Interviewer: What is the target, and where does the binder sit on it?

Designer: It is Symbiotic regulator homolog 1 from Providencia. The site combines a largely hydrophobic surface of strands and helices with an arginine-rich loop. All structures and binding changes here are computed predictions, not measurements.

Interviewer: The target sequence is: MVIGSSRDWHPEIKAQSLFNSTFQALVRPEHPIIGQVTPESLTHYPHISVSRRGRTLGPIDDALRDLQLQRNVALTLPSFHSAMMLTMNSDYILPLPRHVLQGVKSVNLPLVEIELPLGLVPIFIVQAWHPRLDRDPAHQWLRQTIKQFFLEKE

The starting design, an 80-residue minibinder, is: SEEEEIEAEAEEDEPELAELQRRLTVVLRAIARSRSPRTIRALLEQLYDLIIEMLDIAYESRDPRVPQPVVIDLSNIVPQ

Backbone model:
């Protein structure tokens, strides 16, 4: 069995989605970009980059460059918590993965979600297996057990 | 160059991804062998946390190969 995000499975391989995640962004509640989000308008405001390794550039910058655009990354921070505090009190745009947003909603921070219309492909986490294992009862039990757990985490 | 920078970032991630993949394999094998619902639940929580760590690396990465499939051969654990 394979668990990962590759979409280039051999045609006979069986696959089942476990969950997915993509980029969205947070801004303060009255941010001027709200209702006017475009690839261009995203570049009119500074961004915070969150990276454990201090990386300023990421997939967002690649997507913008493909559109002949460039953003200003004003800060690079190691944690989303500090980044969210700064975002609440500024015109910064804070990109973050969707799976992180669930924690923000549970603490009800005064932040607004915006989409990133940059054509970023979601990361799908799948489990995949060879057809010869498809009807194996122990393998079926394992796949079902994992799938049900991920459904509960949604 | 940008290509060299992307390659260097991928080389920084490779040891961490390999360790996460190894730990994921151990957890999946443990789930497959367990008969205790409580133990299975704890192992599934660990599985989830490992996958979230891999996802966090993937969202920072500019390398088109990341995240990569975790290949786990369960044939030695599950009867054919």
């Amino acid at each position: 069995m394979v668990i990962g995000s590759s979409r280039d499975w051999h045609p006979e391989i069986k696959a089942q989605s476990l969950f997915n995640s993509t980029f969205q962004a947070l801004v303060r509640p009255e941010h001027p970009i709200i209702g006017q989000v475009t690839p261009e308008s995203l570049t009119h405001y500074p961004h915070i980059s969150v990276s454990r390794r201090g990386r300023t550039l990421g997939p967002i910058d690649d997507a913008l460059r493909d559109l002949q655009l460039q953003r200003n990354v004003a800060l690079t921070l190691p944690s989303f918590h500090s980044a969210m505090m700064l975002t609440m009190n500024s015109d910064y745009i804070l990109p973050l993965p969707r799976h992180v947003l669930q924690g923000v909603k549970s603490v009800n921070l005064p932040l607004v979600e915006i989409e990133l219309p940059l054509g970023l492909v979601p990361i799908f986490i799948v489990q995949a297996w060879h057809p010869r294992l498809d009807r194996d009862p122990a393998h079926q039990w394992l796949r079902q057990t994992i799938k049900q757990f991920f459904l509960e985490k949604e | 160059s940008e290509e060299e920078e992307i390659e260097a970032e991928a080389e920084e991630d490779e040891p961490e991804l390999a360790e996460l993949q190894r730990r994921l394999t151990v957890v999946l094998r443990a789930i497959a062998r367990s008969r205790s619902p409580r133990t299975i639940r704890a192992l599934l929580e660990q599985l989830y946390d490992l996958i979230i760590e891999m996802l966090d690396i993937a969202y920072e990465s500019r390398d088109p190969r990341v995240p990569q499939p975790v290949v786990i051969d369960l044939s030695n654990i599950v009867p054919q």

How are variants compared?

Designer: Each carries mutations in the binder and is judged against the template, meaning the best design so far. The binder has two helices followed by a tail containing a short strand.

Interviewer: What do Ile31Lys, Tyr48Leu and Tyr59Leu do together?

Designer: They give a large predicted loss. In the template, Ile31 rests against target Trp141 and Leu142, Tyr48 against target Phe149, Phe150 and Lys153, and Tyr59 against target Phe23 and Pro97. The variant cannot be placed reliably, so its contacts are unknown. Lysine probably suits that hydrophobic patch poorly, but no single mutation can be blamed.

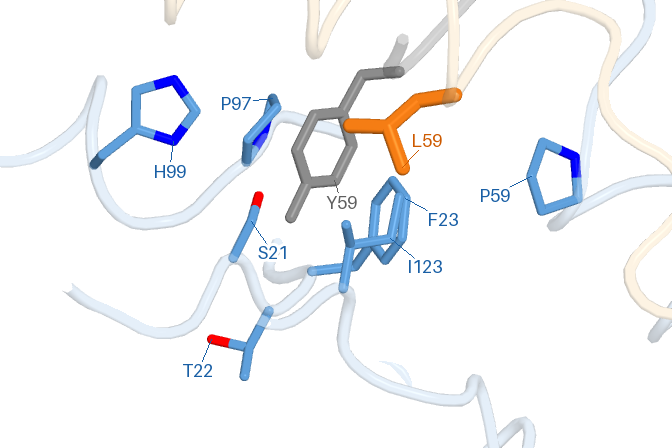
Tyr59Leu, with the old side chain gray, the new one orange, and target residues including Phe23 and Pro97 blue. Each close-up shows one of several predicted models, with close polar atoms joined by dashes; a bond that most other predictions lack is treated as absent in the text.

Interviewer: And Leu44Ile, Glu45Asp and Leu74Glu?

Designer: The modelled interface deteriorates sharply. In the second helix, position 44 exchanges target Ile146 for Thr145, and the shorter Asp45 loses the salt bridge to target Lys153. In the tail, Glu74 pairs with target Arg132, apparently without compensating.

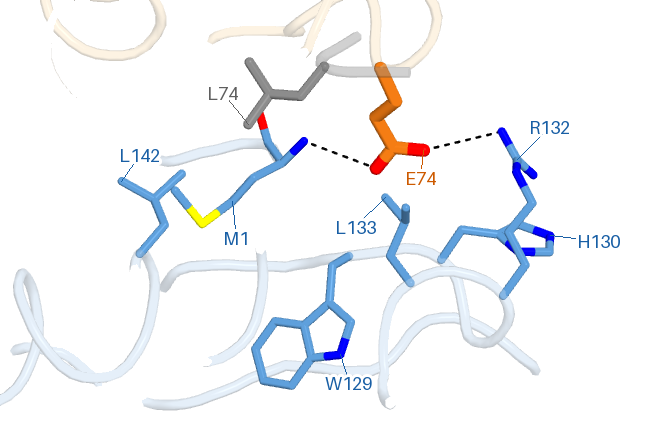
Leu74Glu beside target Met1, Arg132 and Leu133.

Interviewer: How about Glu16Lys, Ala32Glu and Ile72Lys?

Designer: Predicted affinity is about the same. Lys16 replaces salt bridges to target Arg52 and Arg53 with a like charge near Arg52, Glu32 meets target Leu142, and Lys72 loses backbone pairing with target Met1. The binder shifts and its Glu9 bridges to target Arg53 and Arg55, which may offset the losses.

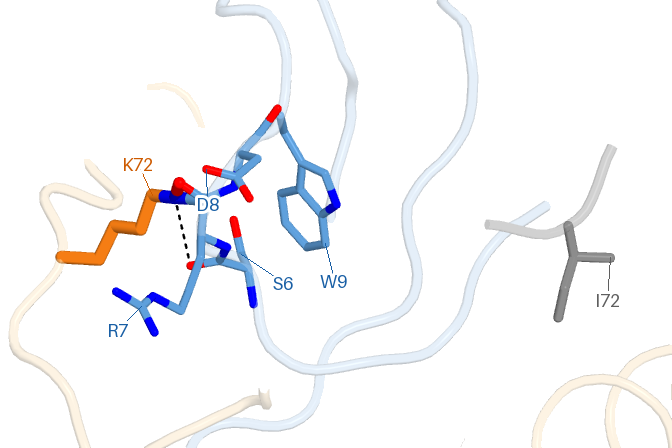
Ile72Lys near target Arg7, with the old binder overlaid on the new pose.

Interviewer: What comes of Leu28Lys, Leu55Tyr and Arg62Lys?

Designer: They are predicted to destabilize the complex greatly. Position 28 lets go of target Ile3, and Tyr55 leaves target Phe19 and His99 as the binder moves. Lys62 keeps the salt bridge to target Asp62 but loses target Leu57 and Gly58. Any of these packing losses could contribute.

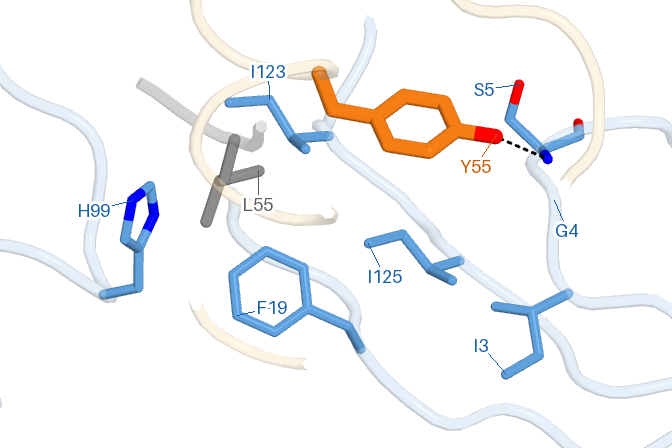
Leu55Tyr among target Ser5, Phe19, His99, Ile123 and Ile125.

Interviewer: What about Glu12Asp alone?

Designer: The predicted effect is neutral. Shortening this first-helix residue removes a salt bridge to target Arg55 and a backbone hydrogen bond with target Arg53, so those links seem dispensable.

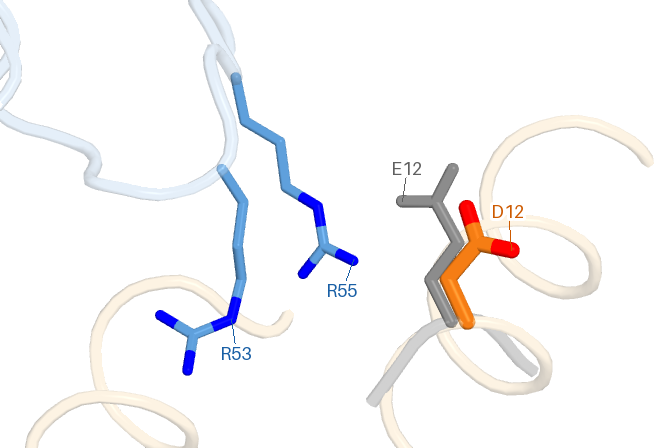
Glu12Asp beside target Arg53 and Arg55.

Interviewer: How do Glu9Ala, Glu60Trp and Pro69Ala fare?

Designer: The modelled interface holds about level. Ala9 only grazes target Arg55, and Ala69 loses target Val2. Trp60 gives up hydrogen bonds and a salt bridge around target Ser51 and Arg52, but lies against target Val50, Ser51, Leu57 and Gly58. Packing may be substituting for polar contacts.

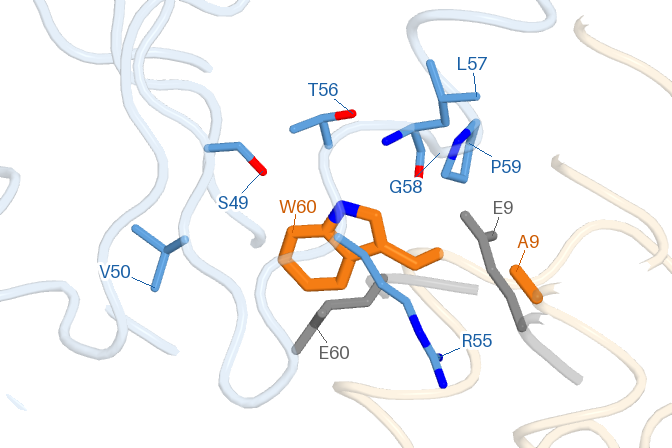
Glu60Trp and Glu9Ala with target Val50, Arg55, Leu57 and Gly58.

Interviewer: And Asp13Gln?

Designer: Predicted affinity hardly moves. Removing the charge costs salt bridges to target Arg53 and Arg55, but binder Glu9 forms one with Arg55. The first helix's acids appear able to cover for one another.

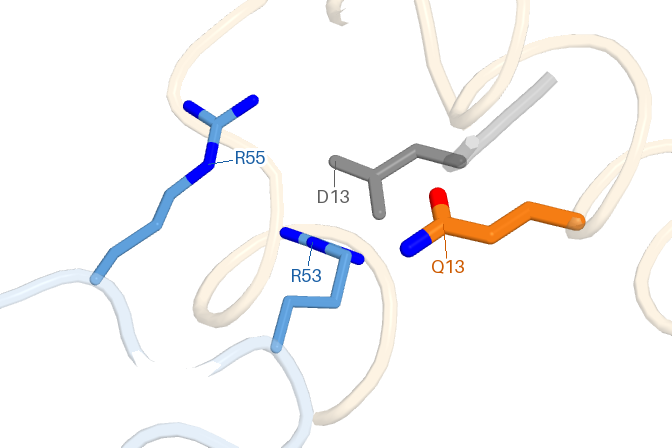
Asp13Gln near target Arg53 and Arg55.

Interviewer: What does Tyr59Gln do?

Designer: There is no clear predicted gain or loss. Late in the second helix, glutamine keeps target Pro97 and trades target Phe23 for Ile123. An aromatic ring seems unnecessary here.

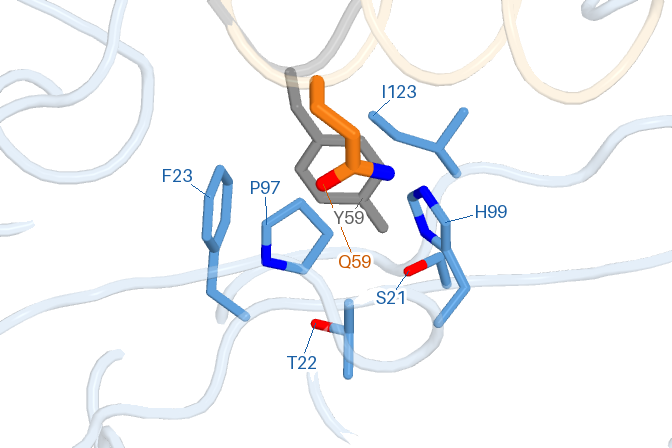
Tyr59Gln among target Phe23, Pro97 and Ile123.

Interviewer: What happens with Glu2Lys, Leu44Tyr and Leu74Lys?

Designer: Predicted affinity decreases steeply. In the template, Glu2 pairs with target Arg65, Leu44 sits against target Ile146 and Phe149, and Leu74 touches target Met1. No trustworthy arrangement emerges for the variant, so crowding by the larger Tyr44 is only a possibility.

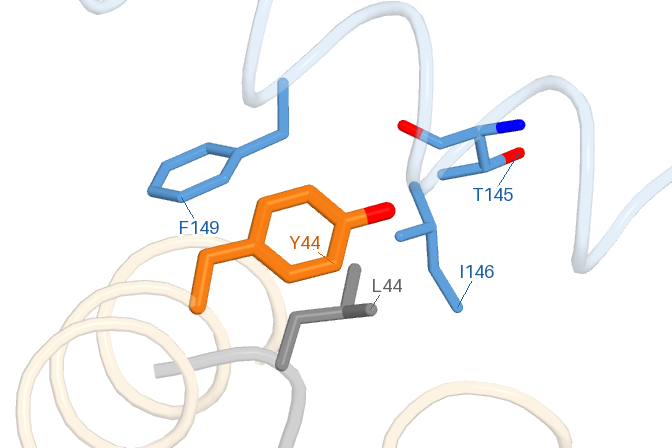
Leu44Tyr beside target Thr145, Ile146 and Phe149.

Interviewer: And with Ser34Tyr, Leu55Thr and Pro69Thr?

Designer: The complex is predicted to be about as stable as before. Loop position 34 makes no lasting contact either way, and Thr69 loses target Val2. Thr55 retains leucine's target partners, Phe19, His99 and Ile123, suggesting that a smaller side chain can fit there.

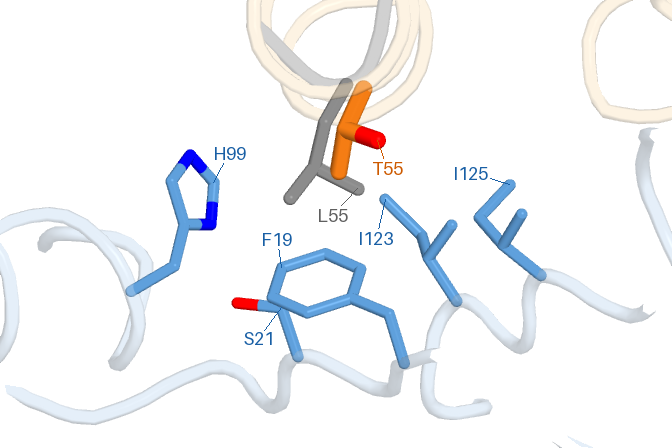
Leu55Thr among target Phe19, His99 and Ile123.

Interviewer: What about the charge reversal Glu9Arg?

Designer: Its predicted effect is negligible. Glutamate lies against target Arg55 and makes a backbone hydrogen bond with it, whereas arginine stays clear of the target, perhaps avoiding repulsion that way.

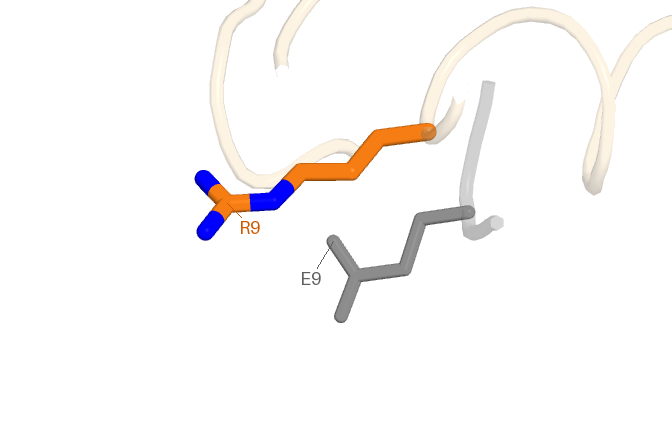
Glu9Arg, with the old binder overlaid on the new pose and no target residue close enough to draw.

Interviewer: How do Ile31Arg, Arg41Asn and Tyr48Leu compare?

Designer: The predicted effect is strongly negative. Arg31 keeps target Trp141 but loses Leu142, while Asn41 loses target Phe149 and the salt bridge to target Glu152. Leu48 keeps tyrosine's partners, though the binder shifts. Both variants with a positive charge at 31 do badly, but both also carry Tyr48Leu, so the causes cannot be separated.

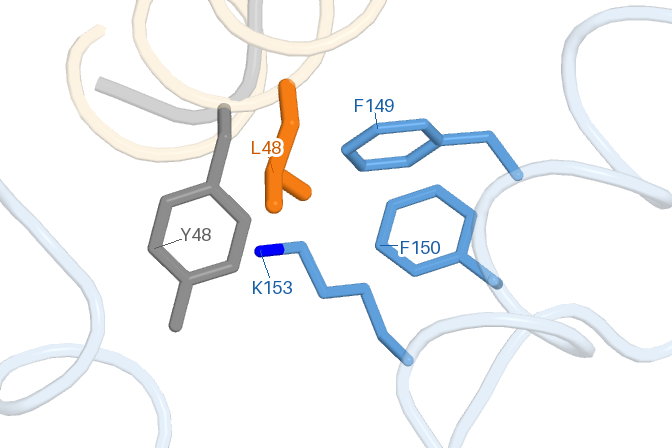
Tyr48Leu by target Phe149, Phe150 and Lys153, with the old binder overlaid on the new pose.

Interviewer: What does Tyr59Met do?

Designer: It gives a predicted gain and becomes the template. Methionine keeps target Phe23 and Pro97 and adds target Ser21, Thr22 and Ile123. A flexible, nonpolar chain probably fills this pocket more fully than rigid tyrosine or polar glutamine. Leucine appears only alongside other mutations, so it cannot be judged.

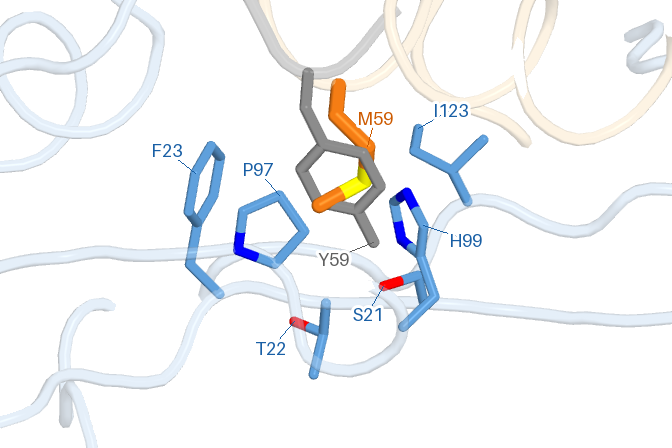
Tyr59Met among target Ser21, Thr22, Phe23, Pro97 and Ile123.

Interviewer: On that template, what about Leu44Ala, Glu60Asp and Ile77Val?

Designer: There is a large predicted loss. Ala44 retains target Phe149 but no longer reaches Thr145 or Ile146, and the binder moves. Asp60 still hydrogen-bonds to target Ser51, and position 77 has little contact to lose. Lost packing at 44 is the likeliest cause, though it is not isolated.

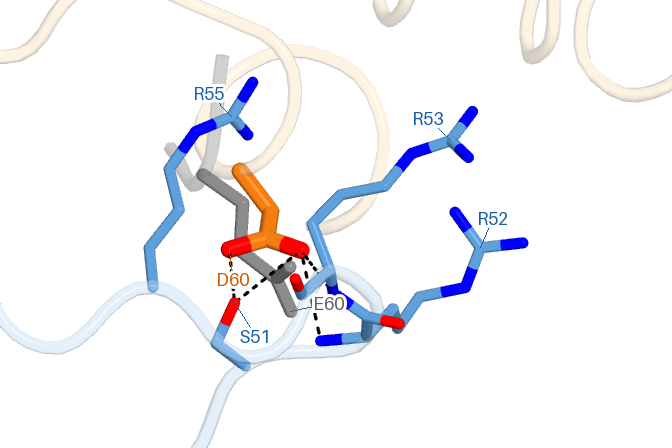
Glu60Asp near target Ser51 and Arg55, with the old binder overlaid on the new pose.

Interviewer: And Leu24Lys, Ile31Phe and Glu53Asp?

Designer: Predicted affinity decreases. Positions 24 and 53 have little or no contact before or after, but Phe31 loses isoleucine's hold on target Trp141 and Leu142. The binder shifts, separating its Leu47 from target Ile146. Hydrophobicity alone may not suffice at 31 if the shape differs.

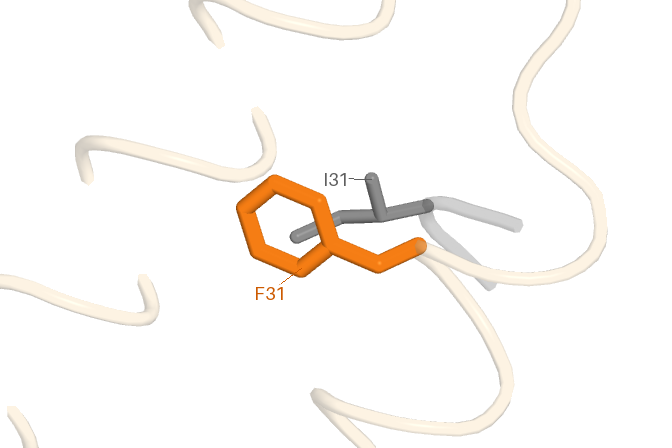
Ile31Phe, with the old binder overlaid on the new pose and no target residue near enough to show.

Interviewer: What comes of Glu2Tyr, Leu24Val and Ile51Val?

Designer: The modelled interface improves, and all three enter the template. Tyr2 hydrogen-bonds to target Asp62 and lies against target Arg65, replacing a like-charge approach and a salt bridge. Val24 stays off the target, while Val51 keeps target Ile125 and Phe150 but loses Ile3. The smaller side chains may let the binder settle differently, since its position shifts, but no mutation earns the credit alone.

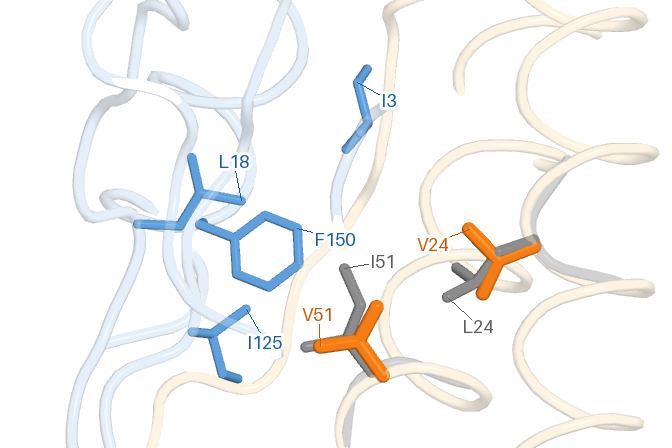
Ile51Val and Leu24Val with target Ile3, Leu18, Ile125 and Phe150.

Interviewer: How about Tyr2Glu, Ile52Met and Pro67Arg?

Designer: They are predicted to stabilize the complex, and this variant becomes the template. Position 2 returns to glutamate and its earlier contacts, so tyrosine is not essential. Met52 reaches beyond target His99 to Phe19 and Ile125. Loop residue Arg67 lies against target Pro59 and Ile123, where proline only brushes the surface. The longer side chains plausibly help by covering more nonpolar surface.

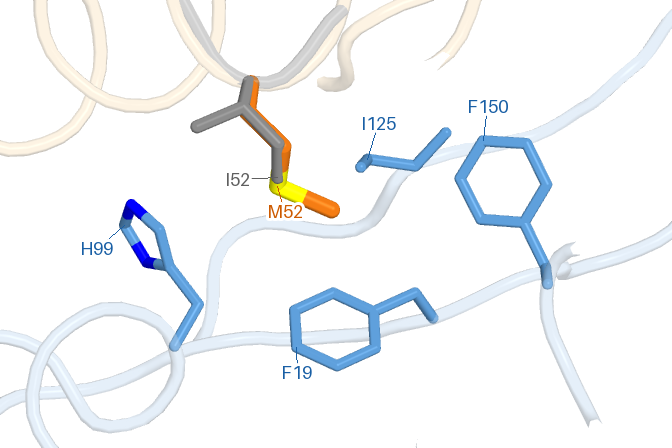
Ile52Met among target Phe19, His99, Ile125 and Phe150.

Interviewer: What does Arg41Met do?

Designer: Predicted affinity is essentially unchanged, and the template keeps arginine. Methionine preserves the contact with target Phe149 without the salt bridge to target Glu152, suggesting that the bridge adds little.

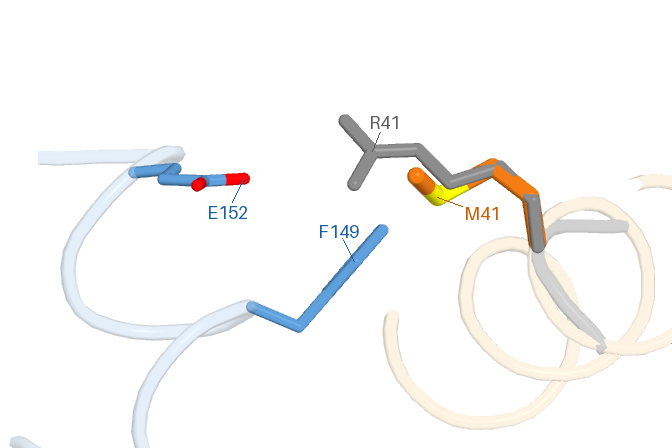
Arg41Met beside target Phe149 and Glu152.

Interviewer: And Ala58Pro?

Designer: The modelled interface deteriorates severely. Alanine touches target Ile123, and proline loses that contact. The binder shifts, breaking salt bridges from its Glu2 and Glu16 to target Arg65 and Arg53. Proline lacks the backbone hydrogen-bond donor a helix uses, so it probably distorts the second helix.

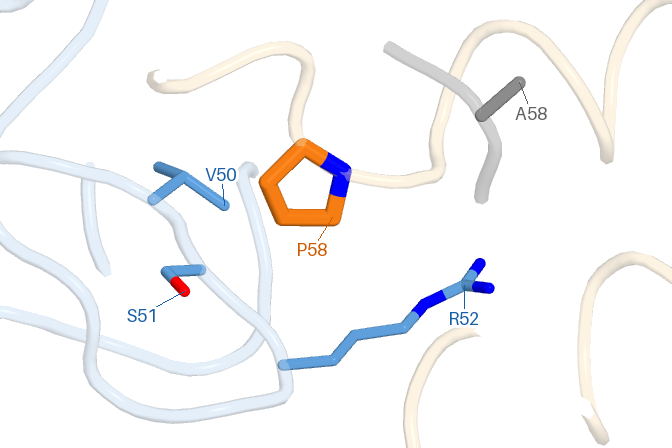
Ala58Pro near target Val50, Ser51 and Arg52, with the old binder overlaid on the new pose.

Interviewer: Which design is best overall?

Designer: The one carrying Leu24Val, Ile51Val, Ile52Met, Tyr59Met and Pro67Arg. It shows a large predicted gain over the start, and its interface is modelled with confidence. Its sequence is: SEEEEIEAEAEEDEPELAELQRRVTVVLRAIARSRSPRTIRALLEQLYDLVMEMLDIAMESRDPRVRQPVVIDLSNIVPQ

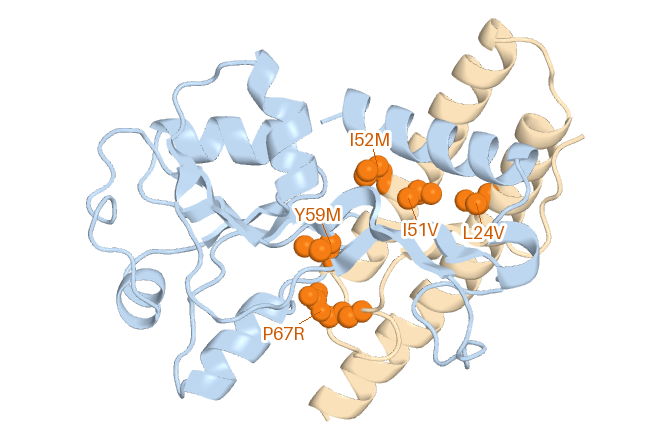
The whole final complex, with the target pale blue, the binder pale orange, and side chains that differ from the start as orange spheres.

Interviewer: What does this target want from a binder?

Designer: The predictions favor an intact second helix with a well-fitted hydrophobic face. Methionine at 59, in the pocket around target Phe23 and Pro97, has the clearest support because its gain comes from a single mutation. Met52 and Leu55 cover target Phe19, His99 and Ile125, flanked by small Val51 and Ala58. Leu44, Leu47 and Tyr48 cover the target helix bearing Ile146, Phe149 and Phe150, while Ile31 from the first helix meets target Leu142.

In the best design, Arg67 lies against target Pro59 and Ile123, and binder Val70, Ile72 and Leu74 pair backbone to backbone with the target strand from Phe124 to Ala128. Acidic residues on the first helix face target Arg52, Arg53 and Arg55, although individual salt bridges there appear expendable.

The predictions disfavor proline at 58. They also argue against replacing Leu44, putting a positive charge or a ring at 31, and introducing lysine at 28, leucine at 48 or tyrosine at 55, although those warnings rest on combined mutations. Overall, they favor nonpolar side chains shaped to each pocket over any single charge pair.